Side-chain swaps in a minibinder against a bacterial NYN domain-containing protein

The target is a bacterial NYN domain-containing protein.

Target sequence: MKPACKDRVIVYVDGFNLYYGLKSKWKNRFLWLDLRLLSYNLLRGRQTLIGVKYFTSRVSQNNKDLGKWKRQNTYLEALRAKGDIEFYWGHYVQKEMYCPSCKFNWDNPEEKRTDVAIAVEMLVDSQQDKLDTAILISGDSDLVPPVEKVVELYQKRVVVAFPPHRWSGALNGVATGTFVIGRKNLKISMLPGKITTKDGFELYCPGRWKTR

Starting binder sequence: QLELSPRQRELLSRLVEAYYRFVAEAAASDEDGEDAADDEEDFLANLQLAIQAVLNERPDDYLYLIN

Predicted structure:
């Protein structure tokens, strides 16, 4: 007996594009977002979620807003503790720092844009036949070329899920399908307020991100 | 596109049904007025995208409002 219809889905999350879309429309209400759960909730009935790839960069630790860096770190650790997503750092460069006075070494990451990493992963995954449908969570028109190639060259489907206030006519023109992520999608896709890691540490939704 | 294929007519009919379903669910909901307005904005944006997809004869596998 032949297997049922195969529609393997990989979700590609443009971290900053999503963040700014959510921030623009909802402020802090939906920033504590479970990206794997959101991805699962965006699927159609016969699709299977193969993976979620999250493309982001760390906020600079430049003393302008240490709270923002700490909130991002808590969120990233919460996502890591929940598991089942892959982190991709867009051309983020770790600089080894050395203090001659105290003989101390540390890493000082620098932010880089993530659109190249998204493009590479979408094209490689498609060429390697790892998916039947790519869901792209982004409104960045710079991603038109990789979307076109996935559809036209590799004969895969691309659905673009636009973050709030981030829709793109150019992406809409080349994607197989598009839709806008709304409040109802977001409210059912939130992380729990407390997450306990396997090491026993407790992570809490940042106070500035709490919703009622 | 004044002349709609049978498939386009079927899909548009199902989008109308999705709208009435949305209206009924909104009427039964006790969401506050701001959330209800945001839900309507989100739904109408997606309805517009779906109608455009039907009229432009795009693959219809991804009309999420009909799912």

All structures and changes in binding described here are computed predictions, and none has been measured.

The first variant, A45→L/R58→F/Y62→E, likely disfavors complex formation, by a wide predicted margin. In the starting binder, A45 on the second helix grazes target V180. In the C-terminal loop, R58 hydrogen-bonds to the backbone of target N172, while Y62 hydrogen-bonds to target T133 and R157 and rests against V159 and T176. The variant cannot be placed reliably, so its contacts are unknown. Phenylalanine has no side-chain donor and glutamate no ring, but no single swap can be blamed. The starting design remains the current lead.

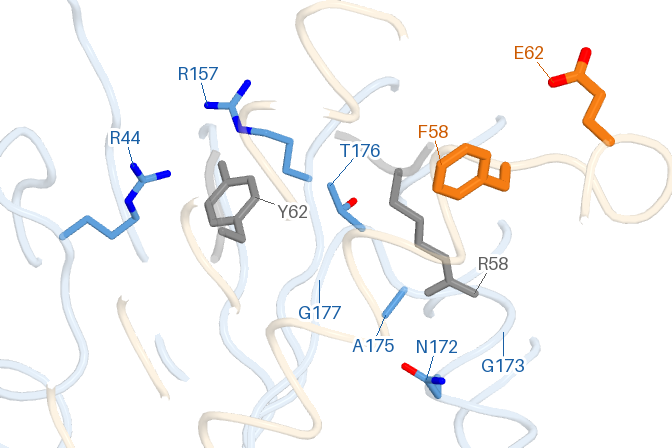
Y62→E and R58→F are overlaid on the earlier pose near target R157, N172 and T176, with old side chains gray, new ones orange and target residues blue. Only one of the repeated predictions is pictured each time, with dashes for its possible hydrogen bonds; a bond that most other predictions lack is treated as absent in the text.

In the event of D39→E, predicted affinity for the target will probably decrease. Either acid at this second-helix position forms a salt bridge with target R183 and lies against target K184. Farther away, the backbone of binder D61 loses its hydrogen bond to target R44. The longer side chain may shift the binder's seating, although the local contacts do not explain the drop. D39 stays.

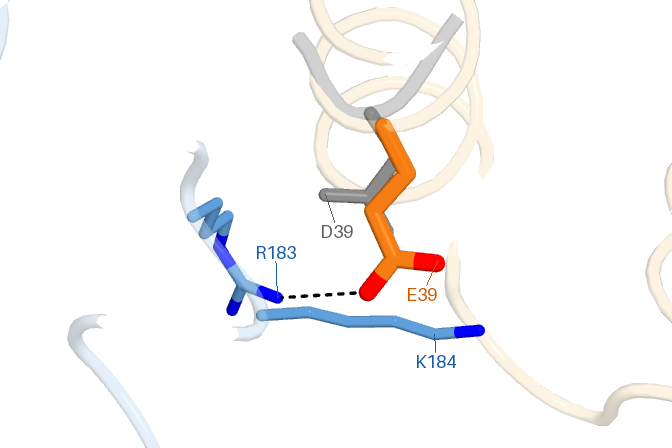
D39→E is shown with target R183 and K184.

In silico, A26→I/Y62→W should not appreciably alter affinity for the target. Position 26, in the binder's first helix, has no lasting target contact with either side chain. W62 gives up the tyrosine's hydrogen bonds but lies against target V159 and G177, so its larger ring may make up for them in this setting. Neither swap is kept.

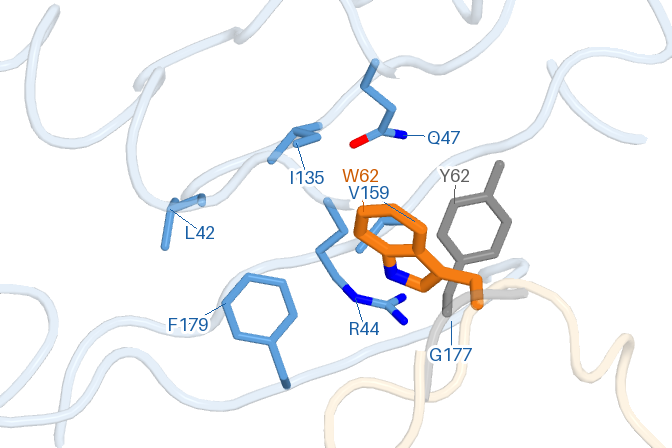
Y62→W is shown with target residues including V159, G177 and F179.

L2→I/R58→K is predicted to render the binder more potent at binding the target. Position 2, at the binder's N-terminus, stays off the interface. Where R58 hydrogen-bonded to the backbone of target N172, K58 reaches the backbone of G173 and A175. Lysine's compact ammonium group plausibly suits the carbonyls at the end of this target helix, though its effect is not isolated. This variant becomes the current lead.

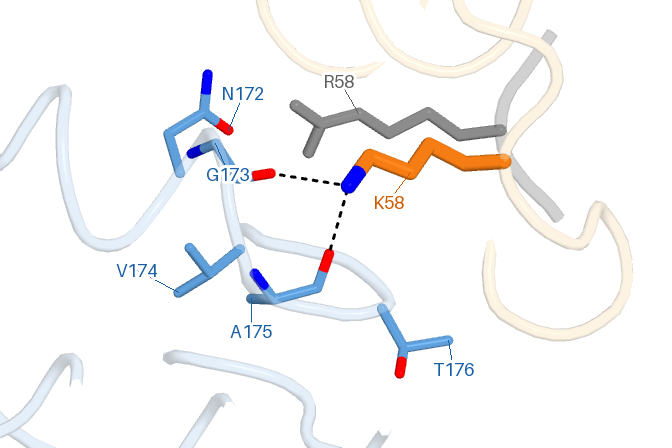
R58→K is shown with target N172 through T176.

D39→Y/E41→L/L49→E likely disfavors complex formation strongly, according to the prediction. All three positions lie on the binder's second helix. In the current lead, D39 pairs with target R183, E41 pairs with target K25, and L49 rests on target T178 and F179. No dependable arrangement emerges for the variant. Removing acids that face basic residues and putting a charge on a largely nonpolar patch could each be costly. The swaps are discarded.

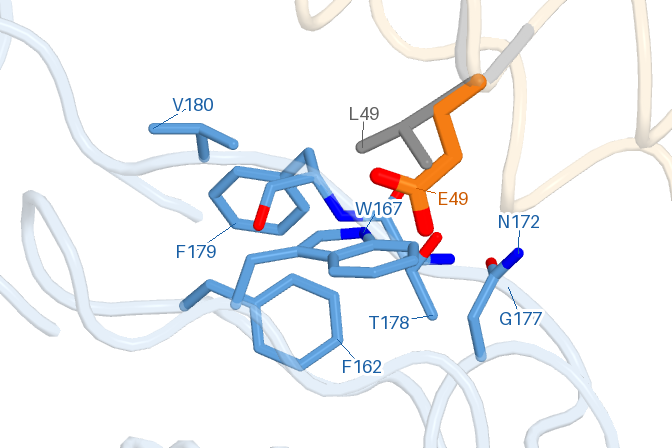
L49→E is overlaid on the earlier pose near target F162, W167, T178 and F179.

With D39→Y/N46→M/Y62→H, predicted affinity will probably fall steeply. Binder N46 normally nestles against target F179 and V180 and hydrogen-bonds to the V180 backbone, a role methionine is poorly equipped to fill. Y39 cannot form the salt bridge to target R183, and histidine is shorter than Y62, which here hydrogen-bonds to target D7, T133 and R157. These explanations are inferences, since the variant's binding mode is unresolved. The current lead stands.

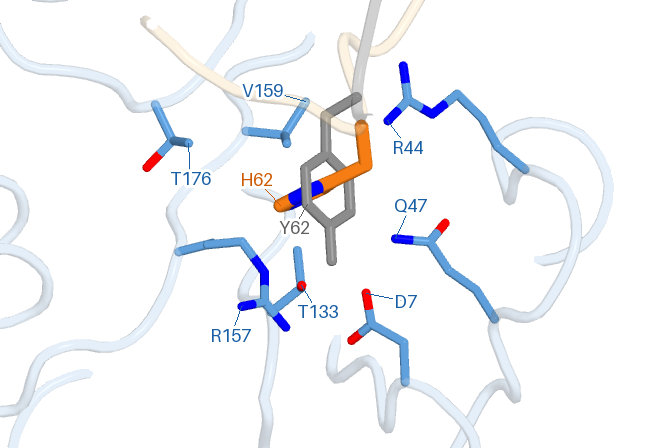
Y62→H is overlaid on the earlier pose near target D7, T133, R157 and V159.

In silico, L63→I should raise affinity for the target. L63, in the binder's C-terminal loop, has no persistent contact, and I63 only brushes target R44. Nearby, binder Y62 settles against target T176 and the backbone of binder I66 gains a hydrogen bond to R44, while binder Y64 loses one to target N185. The β-branched side chain may favor a loop shape that fits the target better. The swap joins the current lead.

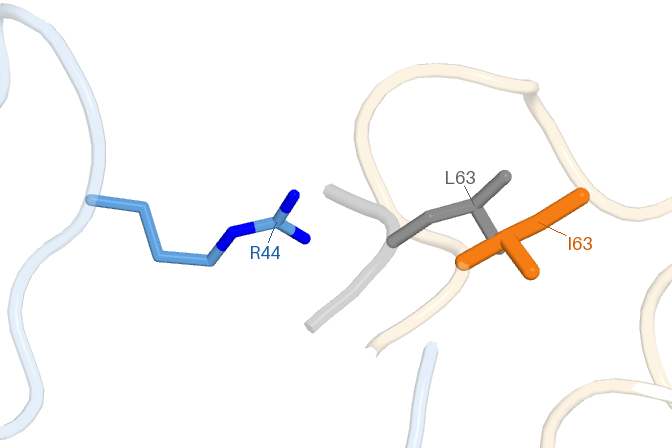
L63→I is shown with target R44.

D39→E/I66→P is expected to leave the binder far less potent at binding the target. E39 still pairs with target R183 but no longer touches K184. Proline, which lacks a backbone NH and constrains the loop, loses the hydrogen bond that binder I66 made to target R44. Binder E31 also parts from target K187, and binder N46 from target F179, and new contacts with target K25, H165 and R44 apparently do not compensate. E39 was already unfavorable alone, and proline may add to the cost. Both are rejected.

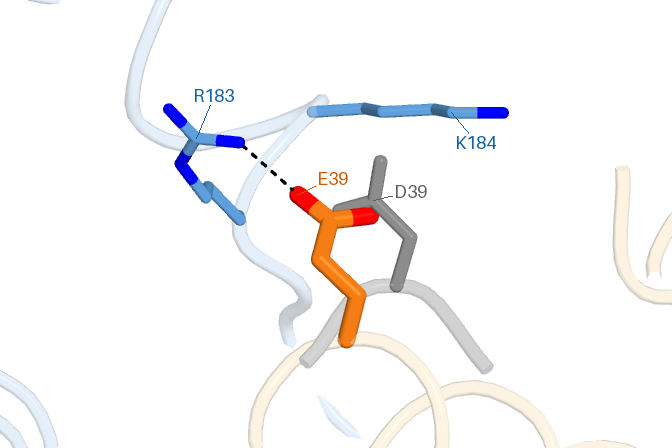
D39→E is shown beside target R183 and K184.

E40→I/A50→S/N67→Q likely favors complex formation in the model. Positions 40 and 50 on the binder's second helix form no stable target contacts before or after, and the terminal Q67 skims target R44 just as N67 did. Binder A45 now sits against target V180, and a backbone hydrogen bond to R44 passes from binder D61 to Y64. The benefit seems indirect and cannot be assigned to one swap. All three enter the current lead.

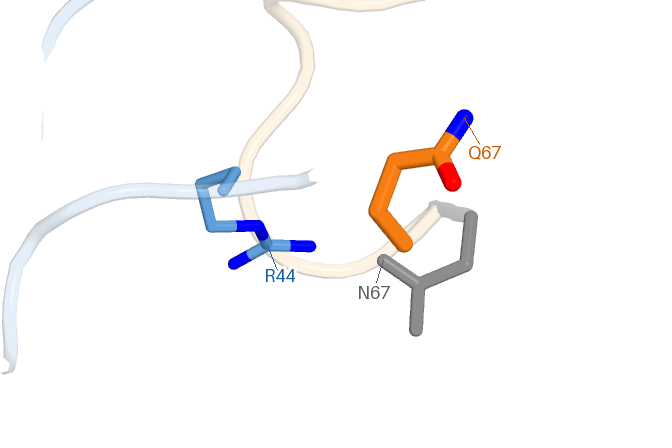
N67→Q is shown with target R44.

In the event of L44→Q/Y62→W, computed affinity will probably decrease. Binder position 44, on the second helix, stays clear of the target. W62 retains the tyrosine's packing against target R157, V159 and T176 and adds Q47, but loses the hydrogen bond to R157. Binder D61 regains its backbone bond to target R44. Since an earlier W62 variant was about neutral, the drop could reflect the altered loop or the loss of a leucine that supports the binder's fold. The current lead is unchanged.

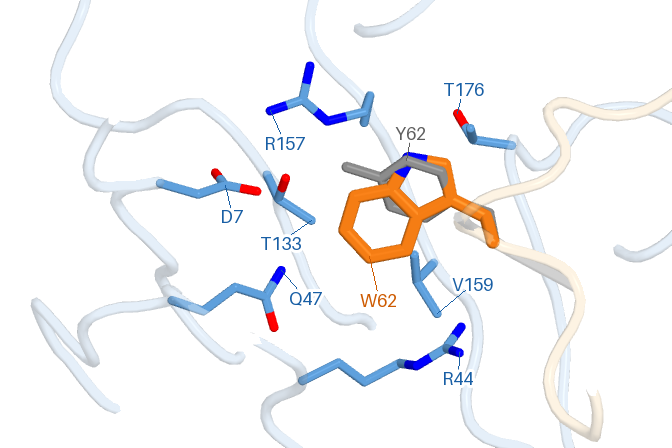
Y62→W is shown with target residues including Q47, R157, V159 and T176.

In silico, D35→P/Q52→L should lower affinity for the target sharply. Binder D35, early in the second helix, forms salt bridges with target R29 and R183, whereas P35 holds no contact and may also distort the helix. Farther along, binder Q52 hydrogen-bonds to target N172, which leucine merely grazes. Binder P59 also lifts off target T176. Fresh contacts with target K25, H165 and W167 seem a poor exchange for these anchors, and neither swap is adopted.

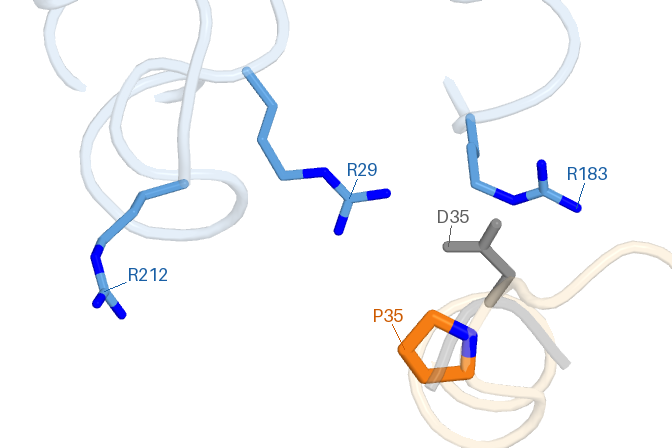
D35→P is shown with target R29, R183 and R212.

E3→D is predicted to render the binder neither more nor less potent at binding the target. The swap preserves the charge at an N-terminal position where neither residue engages the target, which fits the lack of a clear effect. E3 is retained.

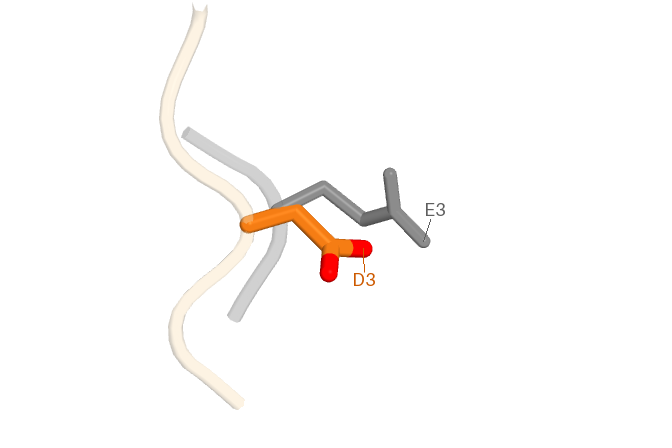
E3→D is shown with no target residue near enough to be drawn.

S13→R/Y19→R/Y62→W likely disfavors complex formation, and the computed loss is large. Positions 13 and 19, in the binder's first helix, remain off the interface. W62 again lacks the hydrogen bond to target R157 while lying against T133, R157, V159 and T176. These contacts do not explain so large a loss, given the milder results of other W62 variants. The arginines may disturb the fold or weaken attraction to a basic target surface. The variant is set aside.

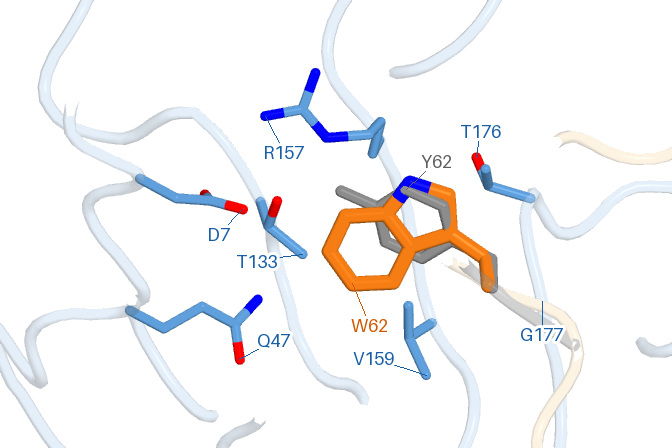
Y62→W is shown with target residues including T133, R157, V159 and T176.

With F22→Y/L49→Y, predicted affinity will probably decline. Binder F22, in the first helix, loses a glancing contact with target K184. In the current lead, L49 fits among target F162, W167, T178 and F179. Y49 keeps the first two but trades T178 and F179 for N172. Binder D42 detaches from target G182 and R183, and binder A45 from target V180, while new contacts form at target K25, H165 and W167. This suggests that the bulkier ring displaces the second helix, although F22→Y may contribute. Neither swap is carried forward.

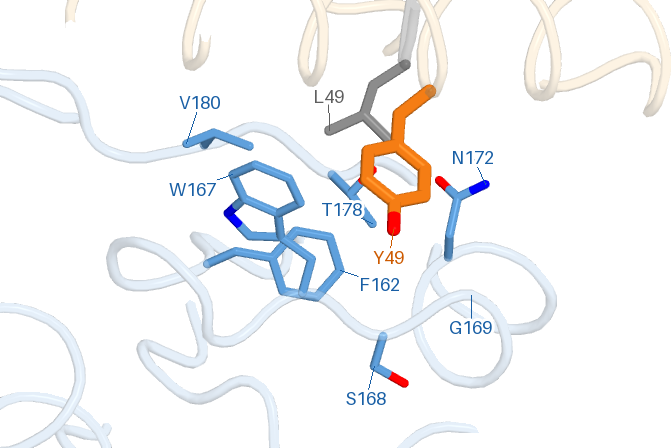
L49→Y is shown with target residues including F162, W167, N172 and T178.

In silico, D35→S/D39→R/Y62→I should lower affinity for the target greatly. S35 offers only a hydrogen bond to target R183 in place of salt bridges to R29 and R183, and R39 sets a positive charge against that same R183. I62 touches target T176 and G177 but leaves R157 and V159. Binder D61 pairs with R157 instead, at the price of approaching the like-charged target D7, and binder K58 loses its bond to target G173. Both ends of the interface appear weakened, and the current lead is kept.

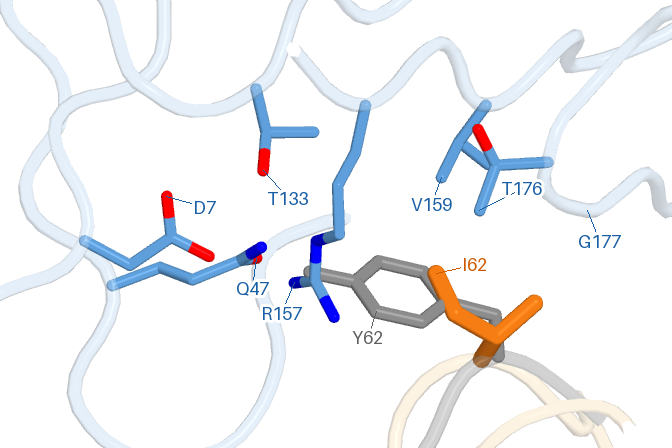
Y62→I is shown with target residues including D7, R157, V159, T176 and G177.

The best design overall carries L2→I/E40→I/A50→S/R58→K/L63→I/N67→Q. It is predicted to bind far better than the starting design, with a confidently modelled interface.

Final binder sequence: QIELSPRQRELLSRLVEAYYRFVAEAAASDEDGEDAADDIEDFLANLQLSIQAVLNEKPDDYIYLIQ

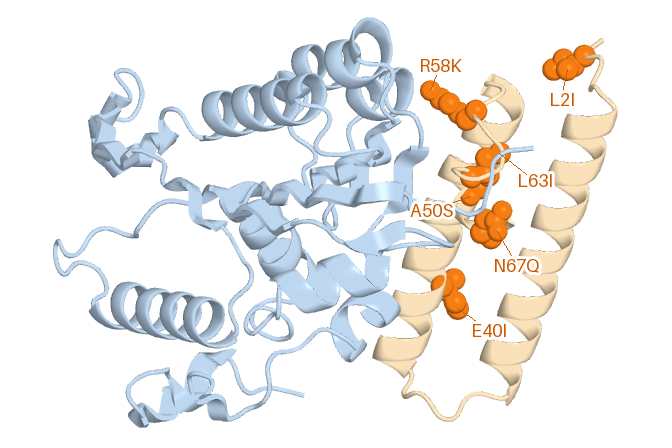
The final complex is shown with the target pale blue, the binder pale orange and side chains that differ from the start as orange spheres.

The predictions favor a binder that presents acids to the target's basic patch: E31 to R183 and K187, D35 to R29 and R183, D39 to R183, and E41 and D42 to K25. At binder position 39, aspartate is preferred even to glutamate. Along the same helix, the favored design keeps a small A45 against target V180, an N46 that bonds to the V180 backbone, a medium-sized nonpolar L49 among target F162, W167, T178 and F179, and a polar Q52 for target N172.

In the binder's C-terminal loop, the predictions favor K58 as a donor to the backbone of target G173 and A175, isoleucine at 63, and tyrosine at 62, which both hydrogen-bonds to target R157 and covers V159 and T176. Binder P59 and Y64 add packing on target T176 and F179. Tryptophan at 62 is at best tolerated. The changes to avoid, mostly judged from combined swaps, are removing or reversing the interface acids, proline at 35 or 66, a charge or large ring at 49, smaller residues at 62, and added arginines at 13 and 19.